Interface mutations in a minibinder against a YceI-like protein

The binder covered a surface made up of a short, highly charged helix, part of a strand, and neighbouring loops bearing both charged and nonpolar side chains. This surface belonged to a lipid/polyisoprenoid-binding YceI-like domain-containing protein from Myxococcota. All structures and effects reported here came from computational prediction, and none was measured.

Target sequence: MDNTTITSTPSAISSQAARWTIDASHSSVSFSVRHMMISNVRGGFAGVAGEVTYDPRRPEASRVSATIDAASIHTREDKRDEHLRSADFFDVEAHPTITFASRSVRRRGEGLDVVGDLTIRGVSREVTLAVSELSGEHDDPYGNRRLGAAATTKIRRSDFGMSFNAVLETGGVLVGDEISITLDIQLIKQA

Starting binder, 88 residues: SYEEYEKLIYSVLGLHRKIPKETFKELVNLAVKIALSDDMEEKRRAYARVIEILRELMEKYPQHRDEFQEIIEIAERLEALDEAEAAQ

Co-folded model of the target and the binder:
């Protein structure tokens, strides 16, 4: 018969997936794209939210779900941001969210590959997030348990129906097709 | 710097679907020529043509007059910067 007067200290340490929430105010989703073949345009999204299930002993069992407010896109030029929100690119009126849902997680040396479906402009494509850094867990001053993650990926705009471009009289195109994405994510542990 | 020309380019891109397609295409190529050319005489002609087109558009599409005027002001300011650099 179990001793029920102790708030049971489990006899066995249960190691199981913990649930983590993305801290939007301390996370960044950044991108860069080649412009007129001579420069890189850099920007980001401010409205990121999501959940991660993670077990450090079985990282391949992890799950990632995230959303991004497409209208939160920002570069350093207001006119570019307006155009990026238009039907020529993100079409934020018709497609207000960008989503990612993981399918599998694989070990890759000291890092992880998170394979999943990225949906932009209503079009879903499989992408791989190359997770290169996980910080150690730590407590913040408010008692939250935190974990940091860094990841990269590359996509092609044309794969998502963002095919607006201009063929220049000098040759080449106005905007490159490949977009490099960098993620710096802070996670807060739930329960 | 290139970022200063981007304001002109993206202001012109904002006219997509607001003006005739061939006029839009001409404006885009003029804005890109301004950004990429090393020839100040070529730039001057491109600036003049951009402003000429936008003034014609103001007459044809008065519902967008303020936007066209804003682009003219961007082009004029950028031309002044180019002229100052060329004088160094």
């Amino acid at each position: 018969m179990d001793n029920t007067t102790i708030t049971s200290t489990p006899s066995a340490i249960s190691s199981q997936a913990a649930r983590w929430t993305i801290d939007a105010s301390h996370s960044s989703v950044s991108f860069s794209v080649r412009h007129m073949m001579i420069s890189n345009v850099r920007g980001g999204f401010a409205g990121v939210a999501g959940e991660v299930t993670y077990d450090p002993r079985r990282p391949e069992a992890s799950r990632v779900s995230a959303t991004i407010d497409a209208a939160s896109i920002h570069t350093r030029e207001d006119k570019r941001d307006e155009h990026l929100r238009s039907a020529d690119f993100f079409d934020v009126e018709a497609h207000p969210t960008i989503t990612f849902a993981s399918r599998s997680v694989r070990r890759r040396g000291e890092g992880l590959d998170v394979v999943g479906d990225l949906t932009i402009r209503g079009v879903s494509r499989e992408v791989t997030l190359a997770v290169s850094e996980l910080s150690g867990e730590h407590d913040d001053p408010y008692g939250n348990r935190r974990l940091g993650a860094a990841a990269t990926t590359k996509i092609r705009r044309s794969d998502f129906g963002m095919s607006f471009n201009a063929v220049l009289e000098t040759g080449g195109v106005l905007v490159g097709d490949e977009i490099s994405i960098t993620l710096d994510i802070q996670l807060i542990k739930q329960a | 710097s290139y970022e200063e020309y981007e304001k002109l380019i993206y202001s012109v891109l904002g006219l997509h679907r607001k003006i005739p397609k061939e006029t839009f295409k001409e404006l885009v190529n003029l804005a890109v020529k301004i950004a990429l050319s090393d020839d100040m005489e070529e730039k001057r002609r491109a600036y003049a043509r951009v402003i000429e087109i936008l003034r014609e558009l103001m007459e044809k599409y008065p519902q967008h007059r303020d936007e066209f005027q804003e682009i003219i002001e961007i082009a004029e300011r950028l031309e002044a910067l180019d002229e100052a650099e060329a004088a160094q």

The binder made most of its contacts through helix 1, with others from the following loop and helices 2 and 4. Each variant was built on the best design so far, called the incumbent, and compared with it. All mutations were in the binder.

Relative to the starting design, Arg17 to Lys was predicted to bind about the same. In the loop after helix 1, arginine had formed a salt bridge with target Asp88, which lysine only grazed. The bridge appeared dispensable, although a new one between binder Lys7 and target Glu77 may have offset its loss. The mutation was not kept.

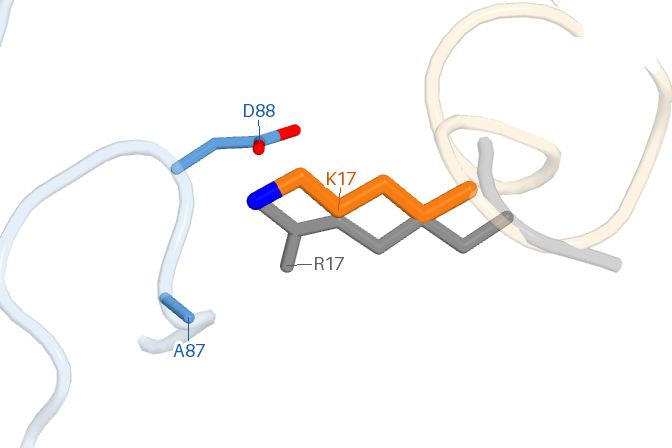
Arg17 to Lys, with the old side chain in gray, the new one in orange, and target Ala87 and Asp88 in blue. These views use one predicted model apiece and draw its polar contacts as dashes; the text goes by what most predictions agree on, which may be fewer bonds.

For Gly14 to Leu, predicted affinity went up. Glycine had made no steady contact from helix 1, whereas leucine lay against Lys79, Glu82 and His83 of the target helix. It probably filled empty space over the nonpolar parts of these side chains, and leucine also favors a helix more than glycine does. This variant became the incumbent.

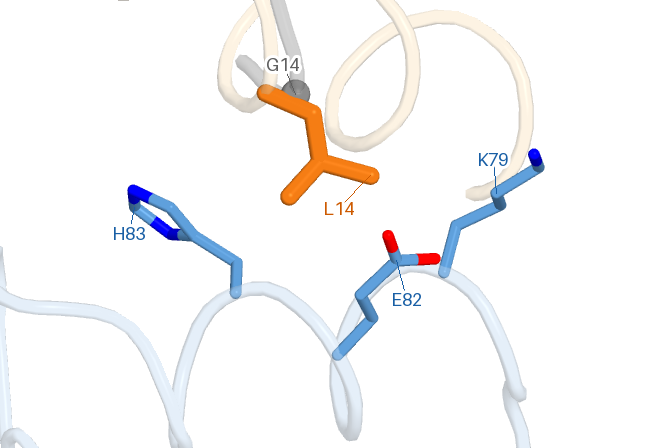
Gly14 to Leu with target Lys79, Glu82 and His83.

In silico, Tyr2 to Phe left affinity essentially unaltered. At the start of helix 1, tyrosine had touched target Met36 and Ile38, while phenylalanine reached only Met36. Neither the hydroxyl nor the Ile38 contact seemed to matter much, and Tyr2 stayed.

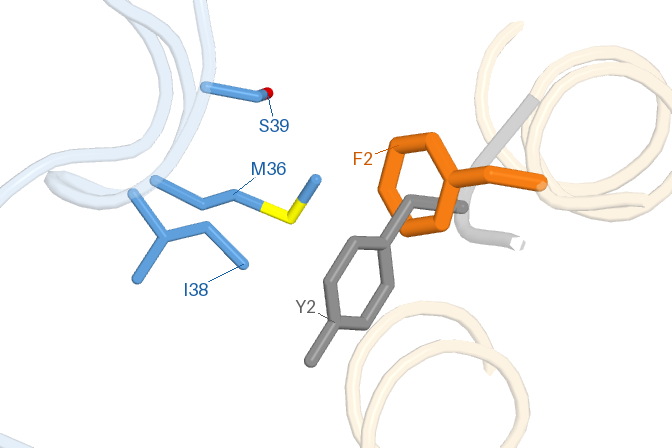
Tyr2 to Phe with target Met36, Ile38 and Ser39.

Compared with the incumbent, Glu6 to Asp was predicted to bind better. Both acids formed a salt bridge from helix 1 to target Arg80, so the contacts did not explain the gain. The shorter side chain may have given up less freedom in forming the pair. Asp6 was carried forward.

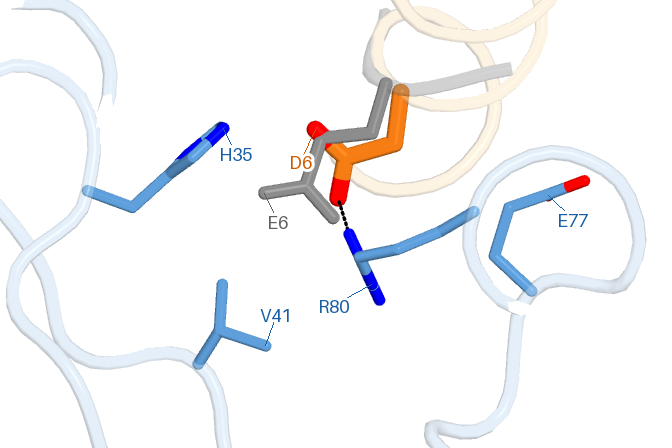
Glu6 to Asp with target His35, Glu77 and Arg80.

With Tyr10 to Asp, computed affinity went down. From helix 1, tyrosine had hydrogen-bonded to target His35 and nestled among His35, Lys79, Arg80 and His83. Aspartate gained a salt bridge to target Arg80 but lost both histidines and brought its negative charge near target Glu77, whose bridge to binder Lys7 disappeared. The new ion pair apparently could not repay these costs, and the incumbent stood.

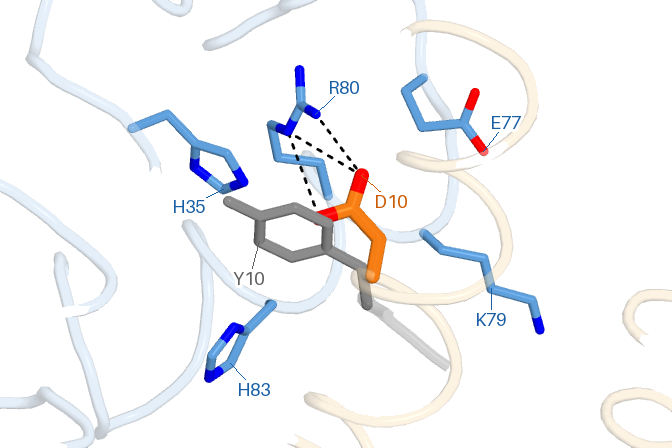
Tyr10 to Asp with target His35, Glu77, Lys79, Arg80 and His83.

In the model, Tyr10 to Trp lowered affinity sharply. Tryptophan still rested against target Lys79, Arg80 and His83, but lost both the hydrogen bond and the packing with His35. An aromatic ring alone thus seemed insufficient, and tyrosine was retained.

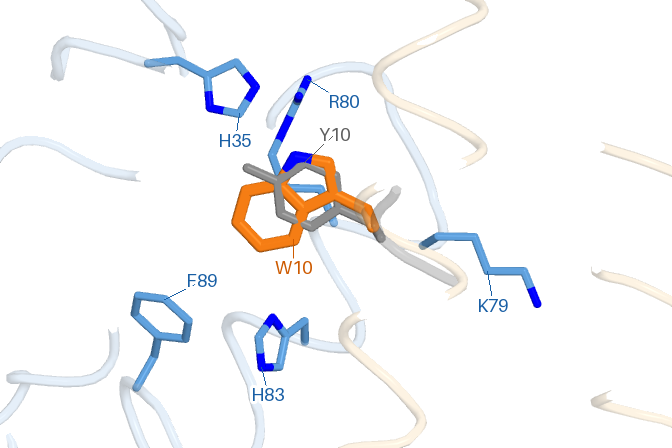
Tyr10 to Trp with target His35, Lys79, Arg80 and His83.

Against the incumbent, the combination of Glu4 to Arg, Lys7 to Arg and Arg17 to Val was predicted to bind better. In helix 1, Arg7 kept the salt bridge to target Glu77 and added packing against target Lys79, despite their like charges. Position 4 had no steady contact before or after, and Val17 gave up the bridge to target Asp88. Elsewhere, binder Leu36 gained contact with target Met36. No single mutation could be credited, and all three entered the incumbent.

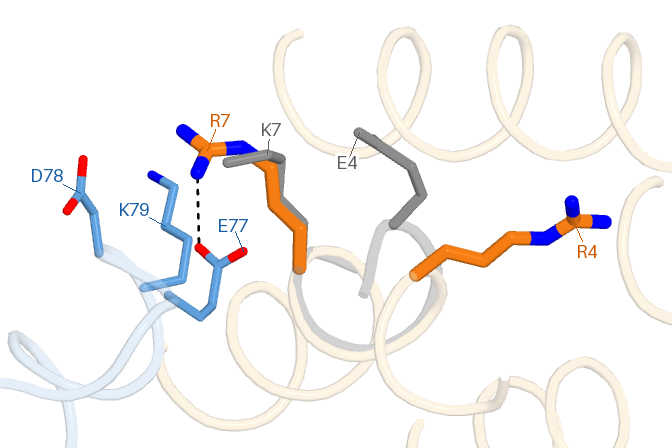
Lys7 to Arg and Glu4 to Arg with target Glu77, Asp78 and Lys79.

When Tyr10 to Trp was made on this new background, predicted affinity fell. This time the ring touched all four of tyrosine's target partners, including His35, but the hydrogen bond was again missing. That pointed to the bond itself as a likely contributor, and the mutation was dropped.

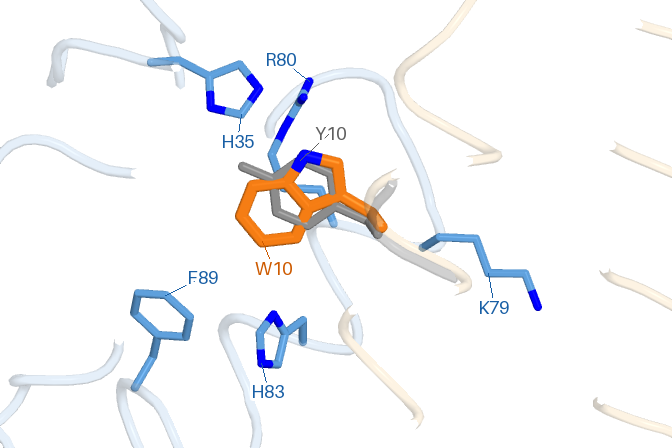
Tyr10 to Trp with target His35, Lys79, Arg80, His83 and Phe89.

In silico, Arg7 to Gln, Ser11 to Gln and Leu36 to Trp together reduced affinity greatly. Neutral Gln7 lost the salt bridge to target Glu77, Gln11 leaned on target Lys79, and Trp36 in helix 2 kept leucine's contacts with target Met36 and Ile38. Binder Tyr10 gained a hydrogen bond to target Arg80 but left His83, while binder Asp6 and Glu70 lost their bridges to target Arg80 and Lys79. Losing three ion pairs plausibly explained the result, and the variant was set aside.

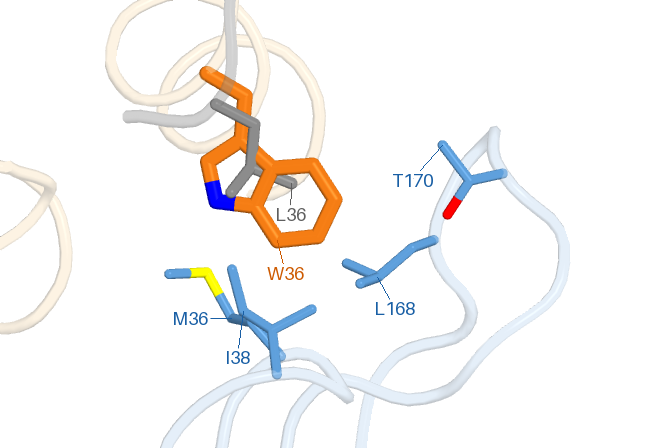
Leu36 to Trp with target Met36, Ile38, Leu168 and Thr170.

Relative to the incumbent, a variant with Tyr2 to His, Met58 to Gln and Glu79 to Leu was expected to bind about as well. Histidine preserved the contact with target Ile38, again suggesting tolerance at position 2. Binder positions 58 and 79, in helices 3 and 4, had no steady target contact in either form. The incumbent was unchanged.

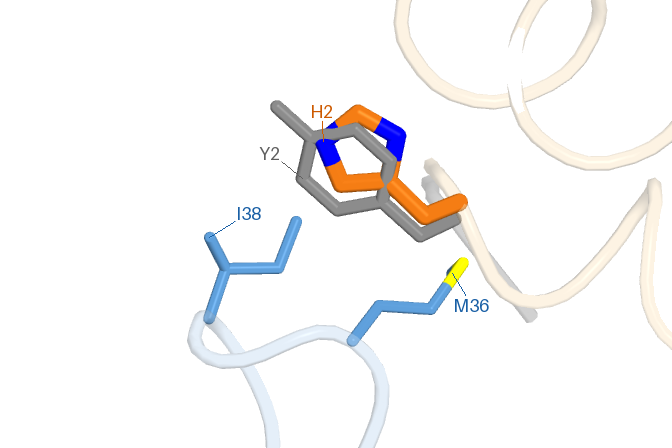
Tyr2 to His with target Met36 and Ile38.

For Glu3 to Asp, Leu14 to Arg and Glu70 to Leu, predicted affinity dropped steeply. The binder could not be placed with confidence, so its new contacts were unknown. Previously, Glu3 had paired with target Arg76, and both Leu14 and Glu70 had met target Lys79. Adding a positive charge near that lysine while removing its acidic partner may have been costly. None of the mutations was kept.

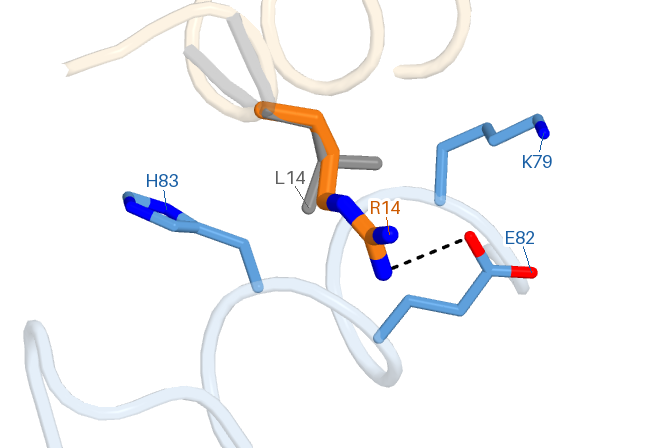
Leu14 to Arg with target Lys79, Glu82 and His83.

As modelled, Val32 to Trp lowered affinity. Valine in helix 2 had sat against target Met36 and Leu168, whereas tryptophan reached Ile38, Gly172 and Val173. Binder Leu13, Phe24 and Asn29 also lost their packing with target Leu174, Phe164 and Glu169, respectively. The bulky ring probably disturbed the fit along this target loop, and valine stayed.

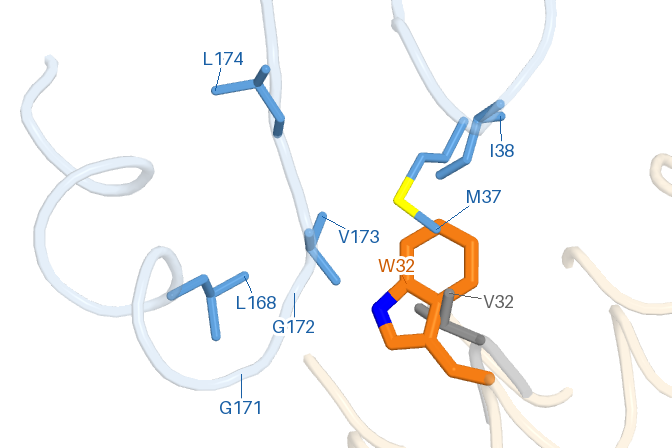
Val32 to Trp with target Ile38, Leu168, Gly172 and Val173.

Compared with the incumbent, Glu70 to Ile was predicted to bind worse. Glutamate had reached from helix 4 to form a salt bridge with target Lys79, while isoleucine found no steady partner. This single mutation suggested that the bridge was useful, and Glu70 was retained.

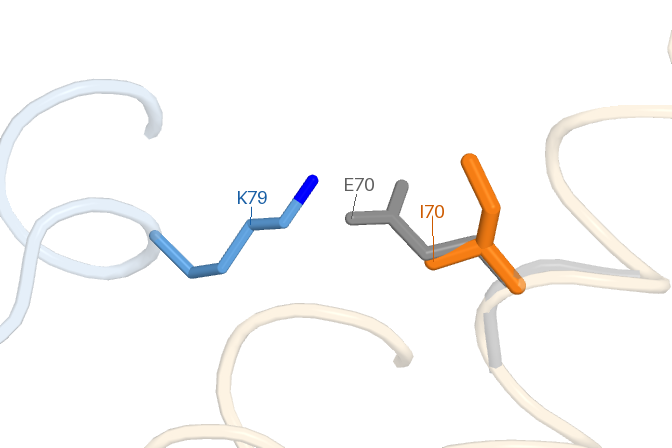
Glu70 to Ile with target Lys79.

With Glu3 to Ile, Tyr10 to Thr and Glu70 to Ile, computed affinity was far lower. The isoleucines removed the bridges to target Arg76 and Lys79, and the small threonine touched target Lys79 and Arg80 but neither His35 nor His83. The drop exceeded that for Glu70 to Ile alone, implying an added cost at position 3, position 10 or both. The incumbent stood.

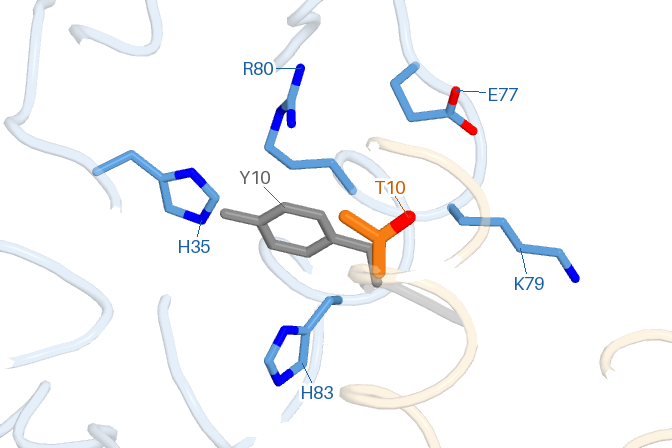
Tyr10 to Thr with target His35, Lys79, Arg80 and His83.

In silico, Ser11 to Asp weakened affinity severely. Serine in helix 1 had only brushed target Lys79, and the variant yielded no reliable binding arrangement. The contacts did not explain this, since an acid near a lysine might have seemed favorable. Serine was kept.

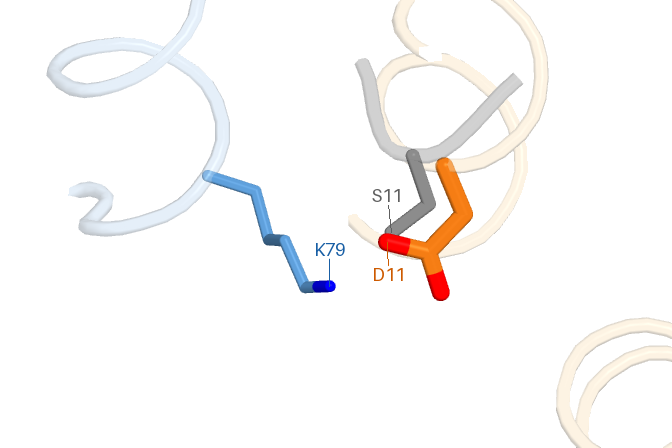
Ser11 to Asp with target Lys79.

Against the incumbent, Arg7 to Tyr was predicted to bind far worse. Tyrosine still lay on target Lys79 but lost the packing and salt bridge with Glu77. Binder Glu3 also parted from target Arg76, and binder Tyr10 from target His83. A positive side chain here probably helped to seat helix 1, and Arg7 remained.

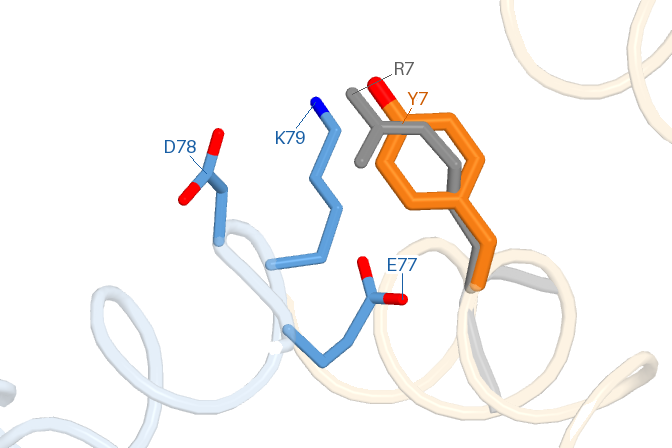
Arg7 to Tyr with target Glu77, Asp78 and Lys79.

For Ile9 to Trp, Leu13 to Met and Leu14 to Gln, predicted affinity fell sharply, and the model gave no dependable placement. In the incumbent, Ile9 had touched target Met36, Leu13 had met target His83, Phe164 and Leu174, and Leu14 had covered part of the target helix. Added bulk and polarity may have disrupted this nonpolar face of helix 1, though the individual effects could not be separated. The variant was not adopted.

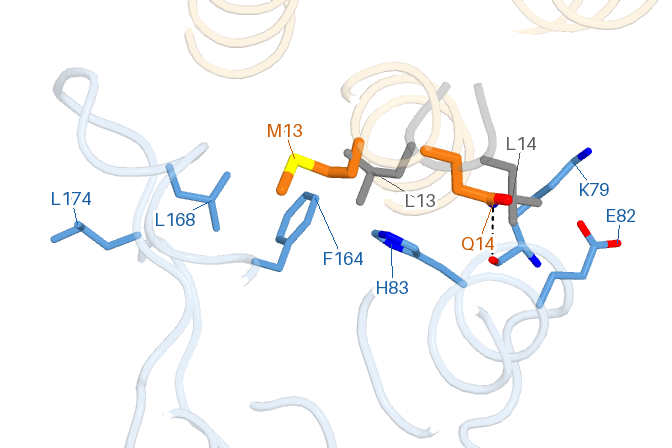
Leu13 to Met and Leu14 to Gln with target Lys79, Glu82, His83, Phe164 and Leu174.

In the model, Tyr10 to Phe, Leu36 to Phe and Glu70 to Asp together lowered affinity greatly. Lacking a hydroxyl, Phe10 touched target His35 without a hydrogen bond, and it lost His83. Phe36 preserved the contacts with target Met36 and Ile38, while Asp70 seemed too short to reach target Lys79. The two lost polar interactions were plausible causes, and the incumbent was retained.

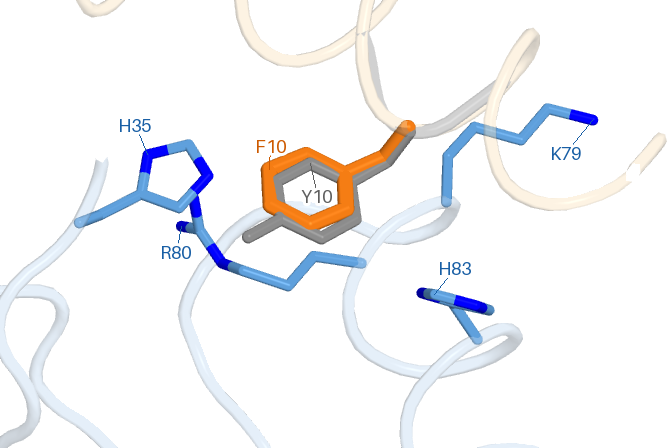
Tyr10 to Phe with target His35, Lys79, Arg80 and His83.

The best design overall carried Glu4 to Arg, Glu6 to Asp, Lys7 to Arg, Gly14 to Leu and Arg17 to Val. It was predicted to bind far better than the starting design, and its interface was modelled with confidence.

Final sequence: SYERYDRLIYSVLLLHVKIPKETFKELVNLAVKIALSDDMEEKRRAYARVIEILRELMEKYPQHRDEFQEIIEIAERLEALDEAEAAQ

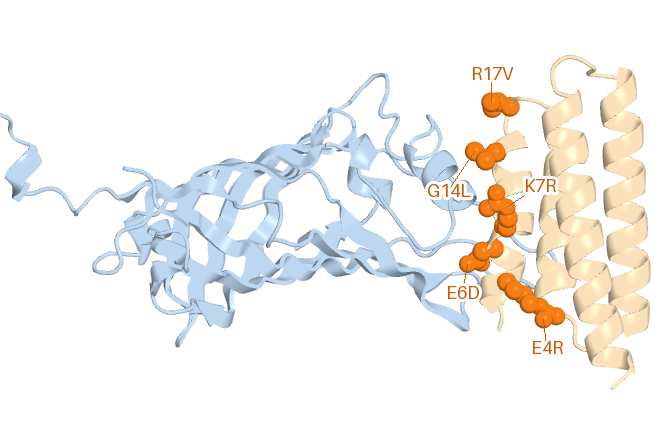
The final complex, with the target in pale blue, the binder in pale orange, and side chains that differ from the start as orange spheres.

Overall, the predictions favored a binder whose helix 1 combined close packing with complementary charges. They preferred tyrosine at position 10, hydrogen-bonded to target His35, and leucine at 14 against the target helix. Around these, they favored aspartate at 6 for target Arg80, a positive side chain at 7 for target Glu77, and glutamate at 70 for target Lys79. A compact valine at 32 suited target Met36 and Leu168. Support for binder Glu3, Ile9, Leu13 and Leu36 was less direct, because they were changed only in combinations, while positions 2 and 17 tolerated the substitutions tried. The predictions argued against replacing Tyr10 even with another aromatic, removing the charge at 7 or 70, placing aspartate at 11, or crowding position 32 with tryptophan.